# Learning a Tryptophan-Rich Site on a Bacterial Peptidase M6, One Mutation at a Time

The most distinctive feature of this target site is a tryptophan on a strand, a broad aromatic surface with a second tryptophan and two tyrosines for company. The target is Peptidase M6 from Bacteria, and the sequence studied may be only one domain of it.

Target sequence: MNFSNKKVVRTYASPHSKNAWGYIETIGWRKLGQLSTDGVTNMFIMLNAAKGSGKTVSGTIDASNQITLLYF

That tryptophan is Trp29. The strands of the site also supply Val9, Arg10, Tyr12, Trp21, Tyr23 and Lys31, while the loops supply Ser14, His16, Asn19, Glu25 and Thr26. A binder therefore meets a largely aromatic face with positive charge at Arg10 and Lys31, negative charge at Glu25, and polar loops around it.

The binder is a nanobody, a single antibody domain that usually meets its target through three variable loops, CDR1, CDR2 and CDR3. Residues are counted straight along each chain, not by an antibody numbering scheme.

Starting nanobody: QVQLQESGGGLVQAGGSLRLSCAASGTLFRVLAMGWYRQAPGKEREFVATIFDDGTTDYADSVKGRFTISRDNAKNTVYLQMNSLKPEDTAVYYCAVTDIDDSDGDEPYEYWGQGTQVTVSS

Computed backbone of the complex, before any changes:
Amino acid sequence: MNFSNKKVVRTYASPHSKNAWGYIETIGWRKLGQLSTDGVTNMFIMLNAAKGSGKTVSGTIDASNQITLLYF
Amino acid sequence: QVQLQESGGGLVQAGGSLRLSCAASGTLFRVLAMGWYRQAPGKEREFVATIFDDGTTDYADSVKGRFTISRDNAKNTVYLQMNSLKPEDTAVYYCAVTDIDDSDGDEPYEYWGQGTQVTVSS
Repeated sequence: MNFSNKKVVRTYASPHSKNAWGYIETIGWRKLGQLSTDGVTNMFIMLNAAKGSGKTVSGTIDASNQITLLYF
Repeated sequence: QVQLQESGGGLVQAGGSLRLSCAASGTLFRVLAMGWYRQAPGKEREFVATIFDDGTTDYADSVKGRFTISRDNAKNTVYLQMNSLKPEDTAVYYCAVTDIDDSDGDEPYEYWGQGTQVTVSS
């Protein structure tokens, strides 16, 4: 599914590889897509940058309920 | 495992108030967030309110100033005080709880209640 202009309410990570999540308003918790480690890191940086600046995010959630595309 | 029990729904006239409760029981580790969503007939489920373990809250614009979310961490219970109710608030209200399962990879998992009906007559 696509989503547009949603607030990032909270983020979560642990020391496990690729274990990064965002709580997207009206959507809930979603894990970042697992294609590559730097891809997870890039998207997690974007989530936190948007949250810290008060900007909304747009993107795509795949059939496995993971975020596969982000922009803000 | 984890059970969510909503209560406090019912029929109320416009301008009235209701208080919803949702008690979470079972094997919970760290409850990061508790919240409410609602679904009216023929509509998509929509966000109502969330309260996090640190007391941070967020509300849908349509309920700000009328609804107040709170939680009792000792009881793993979330409350939704709904004031100045409107017919547009008529929906099934679902409790949602986010838990971090420390025993299985430290991943957030979201649990959902069965729903409680709120009907606001004009």

Every structure and every outcome below was computed, not measured in a laboratory: a model predicted each interface and judged the change in binding from it. The starting nanobody was the first reference. The model could not place it reliably on the target, so at the outset its contacts were unknown. Each round tested one mutation on the reference of the moment.

## Round 1: asparagine in place of Ile100

Asparagine in place of Ile100, in CDR3, was predicted to bind worse, and the reference was kept. Neither version was placed reliably, so no contact can be named as lost. Isoleucine is greasy and branched, whereas asparagine is polar. A plausible inference is that this part of CDR3 was better served by an apolar side chain.

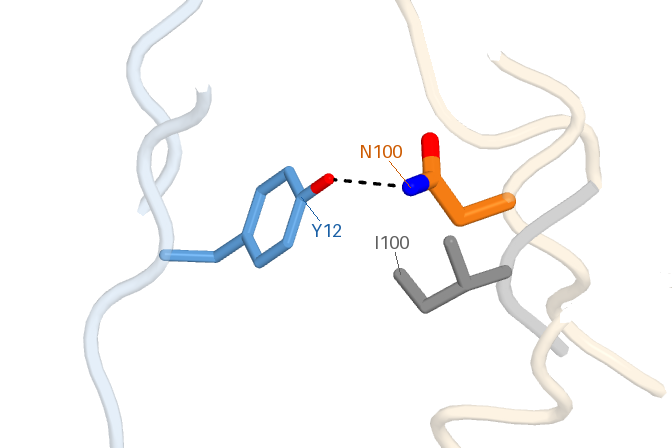
Close-up of asparagine in place of the binder's Ile100, near target Tyr12, with the old side chain in gray, the new one in orange and the target residue in blue. Throughout, dashed lines are the polar contacts of just the one model drawn; the description keeps to bonds found in a majority of the models.

## Round 2: lysine in place of Gly105

Lysine in place of Gly105, also in CDR3, was predicted to be tolerated: computed binding was about the same, and the reference did not change. Glycine has no side chain beyond a hydrogen, while lysine brings a long, flexible, positively charged one. The position of the loop was still uncertain, but the result suggests that such a chain could be accommodated without much gain or loss.

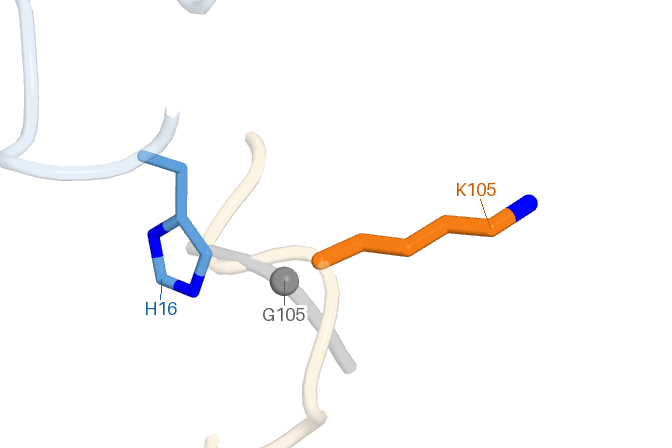
Close-up of lysine in place of the binder's Gly105, near target His16.

## Round 3: valine in place of Glu107

With valine in place of Glu107, further along CDR3, computed binding went down, so glutamate stayed in the reference. The mutation exchanged a negatively charged side chain for a smaller, apolar one. Since the target site carries positive charge, losing the acid may have mattered, although without a dependable pose no partner could be assigned to it.

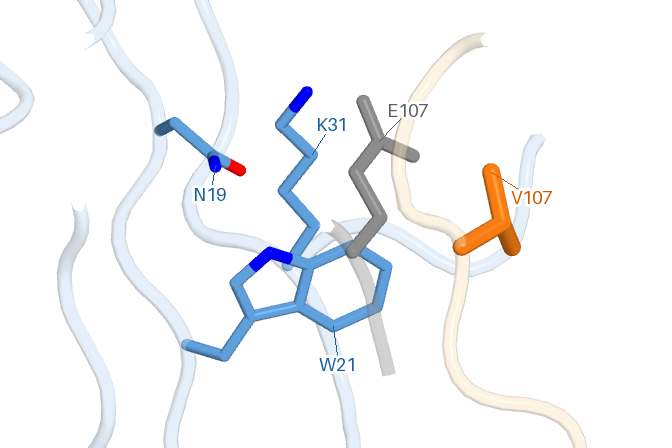
Close-up of valine in place of the binder's Glu107, near target Asn19, Trp21 and Lys31.

## Round 4: arginine in place of Asp53

Arginine in place of Asp53, in CDR2, was predicted to be damaging, and the reference kept its aspartate. This mutation reversed the charge, from negative to positive. With Arg10 in the target site, a positive side chain could plausibly be repelled where a negative one would be attracted. That is an inference from charge alone, as the interface was not yet resolved.

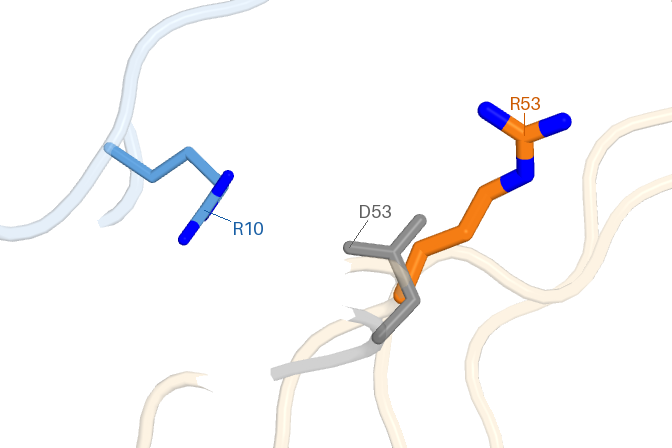
Close-up of arginine in place of the binder's Asp53, near target Arg10.

## Round 5: tyrosine in place of Leu32

Tyrosine in place of Leu32, in CDR1, was predicted to bind worse than the reference, which was left unchanged. An aromatic site might seem to invite another aromatic ring, yet the prediction did not favor one here. Tyrosine is larger than leucine and carries a hydroxyl, so the compact, apolar leucine may have suited the space better. The uncertain pose leaves this open.

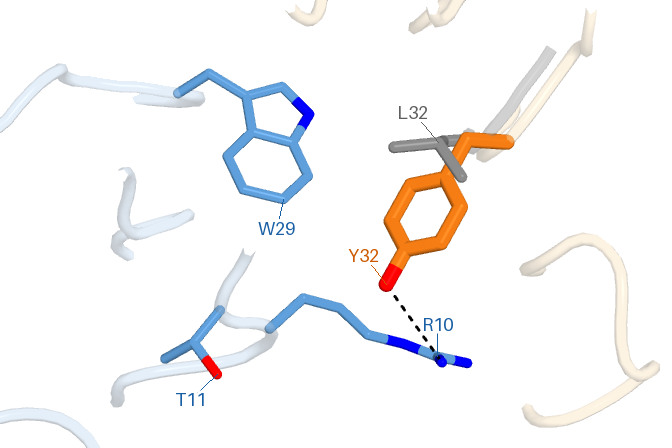
Close-up of tyrosine in place of the binder's Leu32, near target Arg10, Thr11 and Trp29.

## Round 6: glutamate in place of Phe52

Computed binding went down with glutamate in place of Phe52, in CDR2, and phenylalanine remained in the reference. The mutation removed an aromatic, apolar ring and introduced a negative charge. The likely cost was the loss of greasy surface, but the model gave no trustworthy set of contacts, before or after, against which to check that.

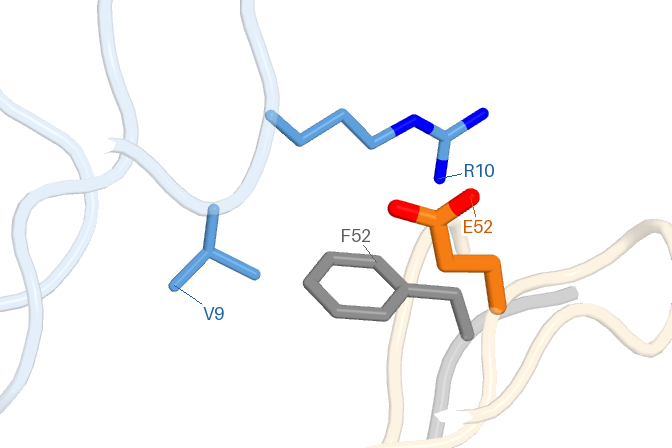
Close-up of glutamate in place of the binder's Phe52, near target Val9 and Arg10.

## Round 7: tyrosine in place of Phe52

Tyrosine in place of the same Phe52 was also predicted to be damaging, and the reference stood. This was a much gentler mutation, as tyrosine keeps the aromatic ring and adds a hydroxyl. Taken with the glutamate result, it suggests that the position favored a wholly apolar ring, with even one added polar group unwelcome. The contacts themselves remained unresolved.

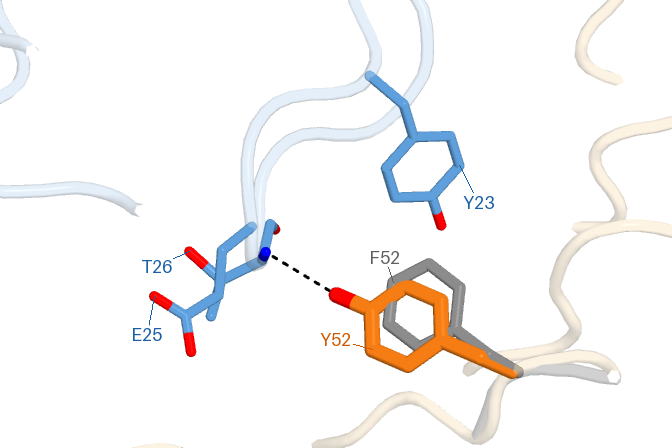
Close-up of tyrosine in place of the binder's Phe52, near target Tyr23, Glu25 and Thr26, with the old binder laid onto the new pose.

## Round 8: serine in place of Asp53

Serine in place of Asp53 was predicted to bind worse, so aspartate was retained once more. Serine is small and polar but uncharged. Arginine had reversed the charge at this position, and serine simply removed it. What the two share is the loss of the negative charge, which makes that charge the likeliest useful feature of Asp53, even though no pose yet showed it at work.

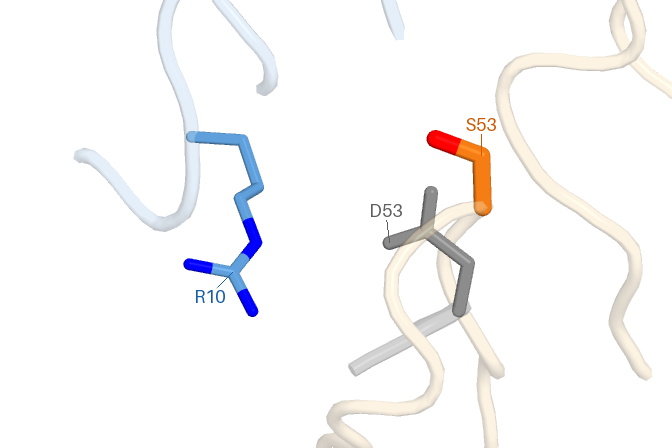
Close-up of serine in place of the binder's Asp53, near target Arg10.

## Round 9: glycine in place of Asp58

Glycine in place of Asp58, near the end of CDR2, was predicted to be damaging, and the reference was unchanged. The mutation took away the whole side chain, including its charge and its capacity for hydrogen bonds. Losing that polar group is a reasonable explanation, but the model could not say with confidence what it had been touching.

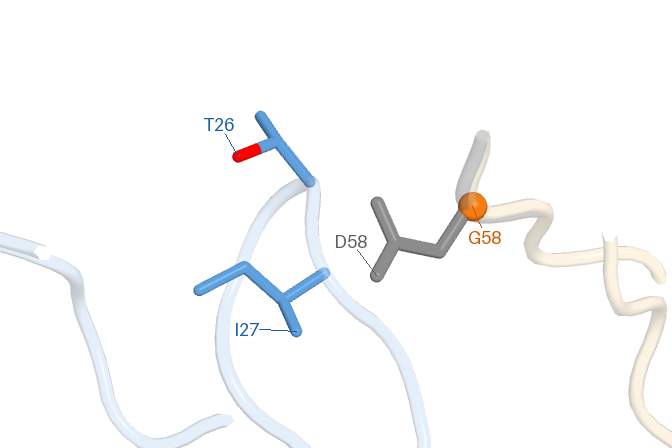
Close-up of glycine in place of the binder's Asp58, near target Thr26 and Ile27, with the old binder laid onto the new pose.

## Round 10: tryptophan in place of Gly105

Tryptophan in place of Gly105 was predicted to bind worse, and glycine stayed in the reference. Lysine had been tolerated at this position, so a large side chain was not a problem in itself. The difference may lie in the shape of tryptophan, whose broad, rigid ring system is harder to accommodate than a flexible chain. Again, no reliable pose was available to test the idea.

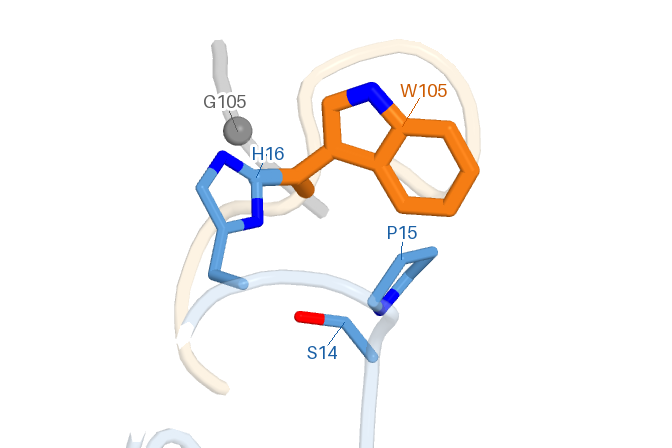
Close-up of tryptophan in place of the binder's Gly105, near target Ser14, Pro15 and His16, with the old binder laid onto the new pose.

## Round 11: tryptophan in place of Leu32

With tryptophan in place of Leu32, computed binding went down and the reference kept its leucine. Tyrosine had fared the same way here. Both replacements are aromatic and bulkier than leucine, so the shared result suggests that this CDR1 position preferred a smaller aliphatic side chain. The contacts were still too uncertain to show why.

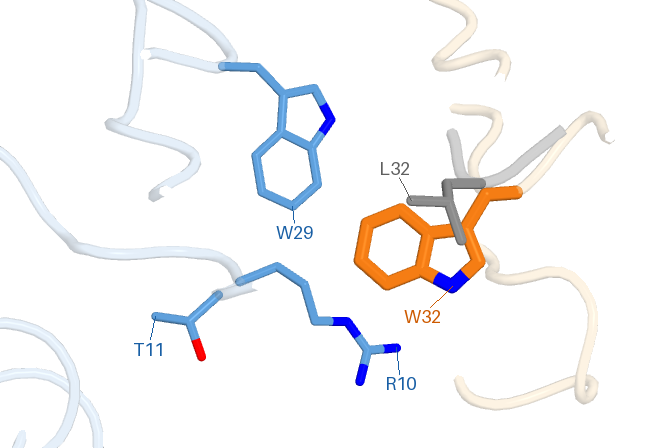
Close-up of tryptophan in place of the binder's Leu32, near target Arg10, Thr11 and Trp29.

## Round 12: serine in place of Ala33

Serine in place of Ala33, in CDR1, was predicted to be strongly advantageous, and it became the new reference. The model now placed the nanobody with confidence, and Ser33 formed a hydrogen bond to the target's Trp29. Alanine's side chain cannot make such a bond, so the added hydroxyl is a plausible source of the gain. One hydrogen bond does not obviously account for so large a change, however, and the old contacts were unknown.

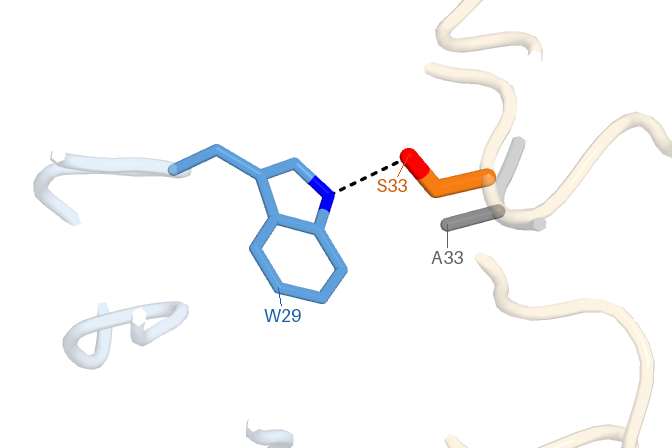
Close-up of serine in place of the binder's Ala33, near target Trp29.

## Round 13: glutamine in place of Glu107

Glutamine in place of Glu107 was predicted to be severely damaging, and the reference, with Ser33, was kept. Glu107 had formed a salt bridge with the target's Lys31 while resting against Lys31 and Trp21. Glutamine is nearly the same size but uncharged, and it kept only the Trp21 contact. Elsewhere, Ser33 lost its bond to Trp29, Gly105 lost a backbone bond to Asn19, and the backbone of Asp106 switched from Tyr12 to Asn19. The missing charge probably began the trouble, a reading that also fits the earlier valine result.

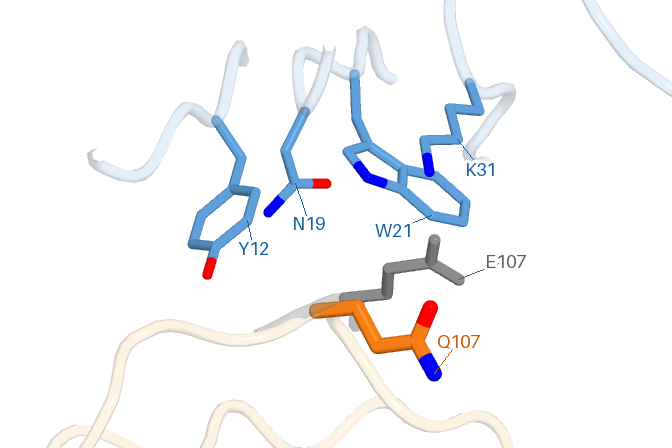
Close-up of glutamine in place of the binder's Glu107, near target Tyr12, Asn19, Trp21 and Lys31.

## Round 14: leucine in place of Pro108

Leucine in place of Pro108, in CDR3, was predicted to bind better, and it joined Ser33 in the reference. Proline had touched the target's Tyr12 and Trp21; leucine touched both and reached Trp29 too. Leu32 also came against Tyr12, and Asp106 gained contact with Ser14 and a backbone hydrogen bond to Asn19. In exchange, backbone bonds from Asp104 to His16 and from Gly105 to Tyr12 and Ser14 disappeared. The added apolar contact probably outweighed those losses.

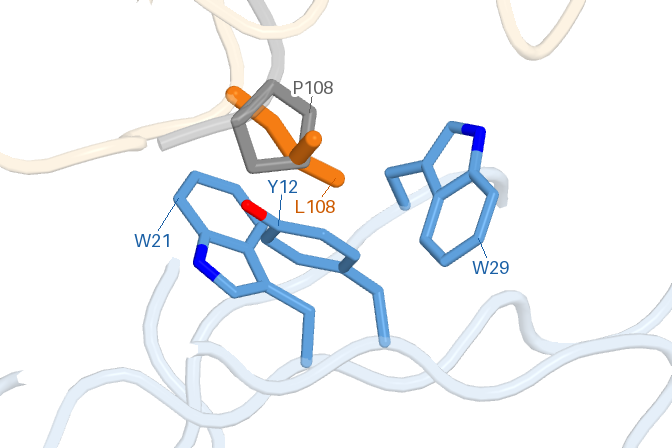
Close-up of leucine in place of the binder's Pro108, near target Tyr12, Trp21 and Trp29.

## Round 15: lysine in place of Tyr109

With lysine in place of Tyr109, the neighboring CDR3 residue, computed binding went up, and the mutation entered the reference alongside Ser33 and Leu108. Neither tyrosine nor lysine held a lasting contact with the target. The contacts therefore do not explain the gain, and it would be unsafe to credit lysine's charge with any particular partner.

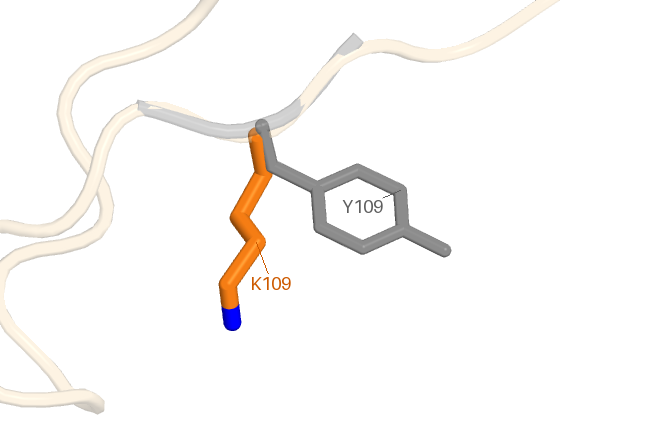
Close-up of lysine in place of the binder's Tyr109, with no target residue close enough to be drawn.

## Round 16: asparagine in place of Tyr59

Asparagine in place of Tyr59, just after CDR2's Asp58, was predicted to be tolerated, with computed binding about level, so the reference stayed put. Tyrosine had only grazed the target's Thr26, and the smaller, polar asparagine did no more. A side chain at the margin of the interface probably has little influence on it.

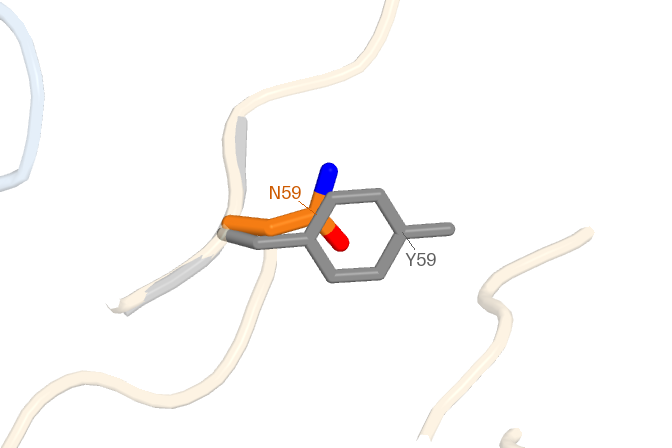
Close-up of asparagine in place of the binder's Tyr59, with no target residue close enough to be drawn.

## Round 17: tyrosine in place of Asp106

Tyrosine in place of Asp106, in CDR3, left computed binding about the same, and aspartate remained in the reference. The mutation exchanged a small acid for a large aromatic, yet the backbone at this position kept its hydrogen bonds to the target's Tyr12 and Asn19. Contact with His16 also survived, while that with Ser14 was lost. The residue's main contribution may thus come from its backbone, which would explain the tolerance.

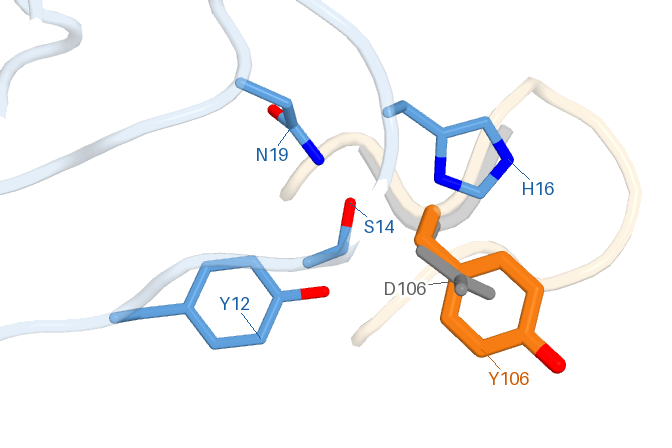
Close-up of tyrosine in place of the binder's Asp106, near target Tyr12, Ser14, His16 and Asn19.

## Round 18: tyrosine in place of Ile100

Tyrosine in place of Ile100 was predicted to bind worse, and isoleucine was retained. Both side chains lay against the target's Tyr12, so the direct contact survived. Around it, Leu32 lost its own contact with Tyr12 and Gly105 lost a backbone bond to Asn19, while Asp106 gained a hydrogen bond to His16. The bulkier ring may have disturbed its neighbors.

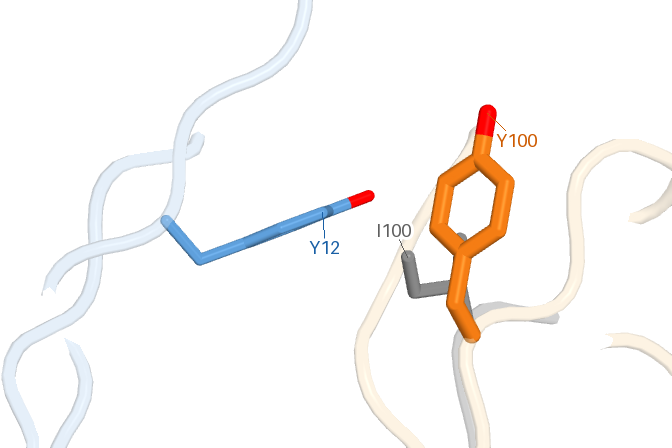
Close-up of tyrosine in place of the binder's Ile100, near target Tyr12.

## Round 19: arginine in place of Tyr59

Arginine in place of Tyr59 was predicted to be tolerated, leaving computed binding about where it was and the reference unchanged. Like tyrosine, and like asparagine before it, arginine made only marginal contact with Thr26. Neither its length nor its positive charge appeared to find a useful partner.

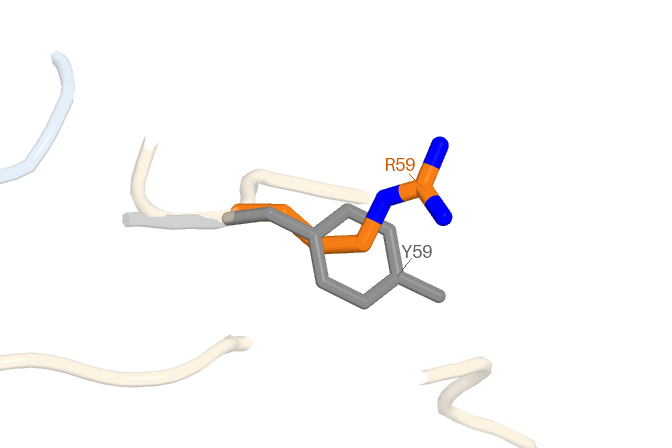
Close-up of arginine in place of the binder's Tyr59, with no target residue close enough to be drawn.

## The best design

The best design overall was the reference from Round 15, carrying Ser33, Leu108 and Lys109. It was predicted to bind far better than the starting nanobody, through an interface the model placed with confidence.

Final nanobody: QVQLQESGGGLVQAGGSLRLSCAASGTLFRVLSMGWYRQAPGKEREFVATIFDDGTTDYADSVKGRFTISRDNAKNTVYLQMNSLKPEDTAVYYCAVTDIDDSDGDELKEYWGQGTQVTVSS

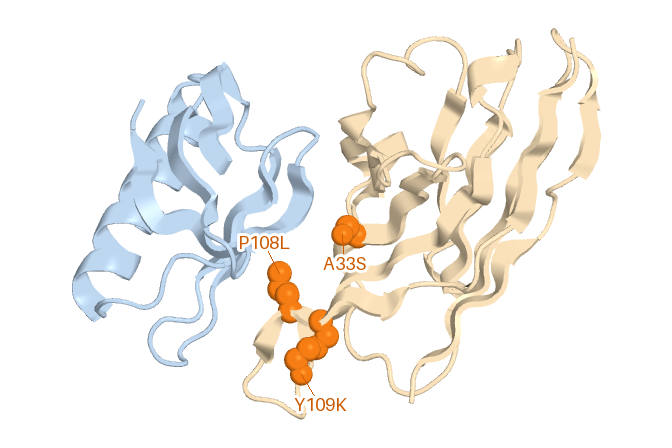
The whole final complex, with the target in pale blue, the binder in pale orange and the side chains that differ from the start shown as orange spheres.

## What this target wants from a binder

The predictions favor an apolar core facing the target's aromatic strands. In the final model, Leu32 and Leu108 met Tyr12 and Trp29, Leu108 also touched Trp21, and Ile100 lay against Tyr12. Phe52 covered Val9, Arg10, Tyr23 and Trp29. Positions 32 and 100 appear to want aliphatic side chains, and position 52 a plain phenylalanine; every polar or bulkier aromatic replacement tried at these three was predicted to bind worse.

Around that core, negative charge should face the target's basic residues. Asp53 paired with Arg10 and Glu107 with Lys31, and each replacement that removed either charge was predicted to be damaging. Asp58 bonded to Tyr23 and to the backbone of Thr26, which favors keeping a hydrogen-bonding side chain there. It also sat close to the like-charged Glu25, however, and only glycine was tried in its place. Ser33, with its bond to Trp29, favors a small hydroxyl at that position.

Gly105 and Asp106 worked largely through backbone bonds to the polar loops. Their side chains seem freer to vary, though tryptophan at 105 was predicted to be damaging. Position 59 tolerated what was tried and offered little leverage. Lysine at 109 was favored for reasons the contacts do not reveal, so it is better treated as an observation than as a rule. Many of the early comparisons were made before the pose was dependable, and lessons resting on them alone deserve the most caution.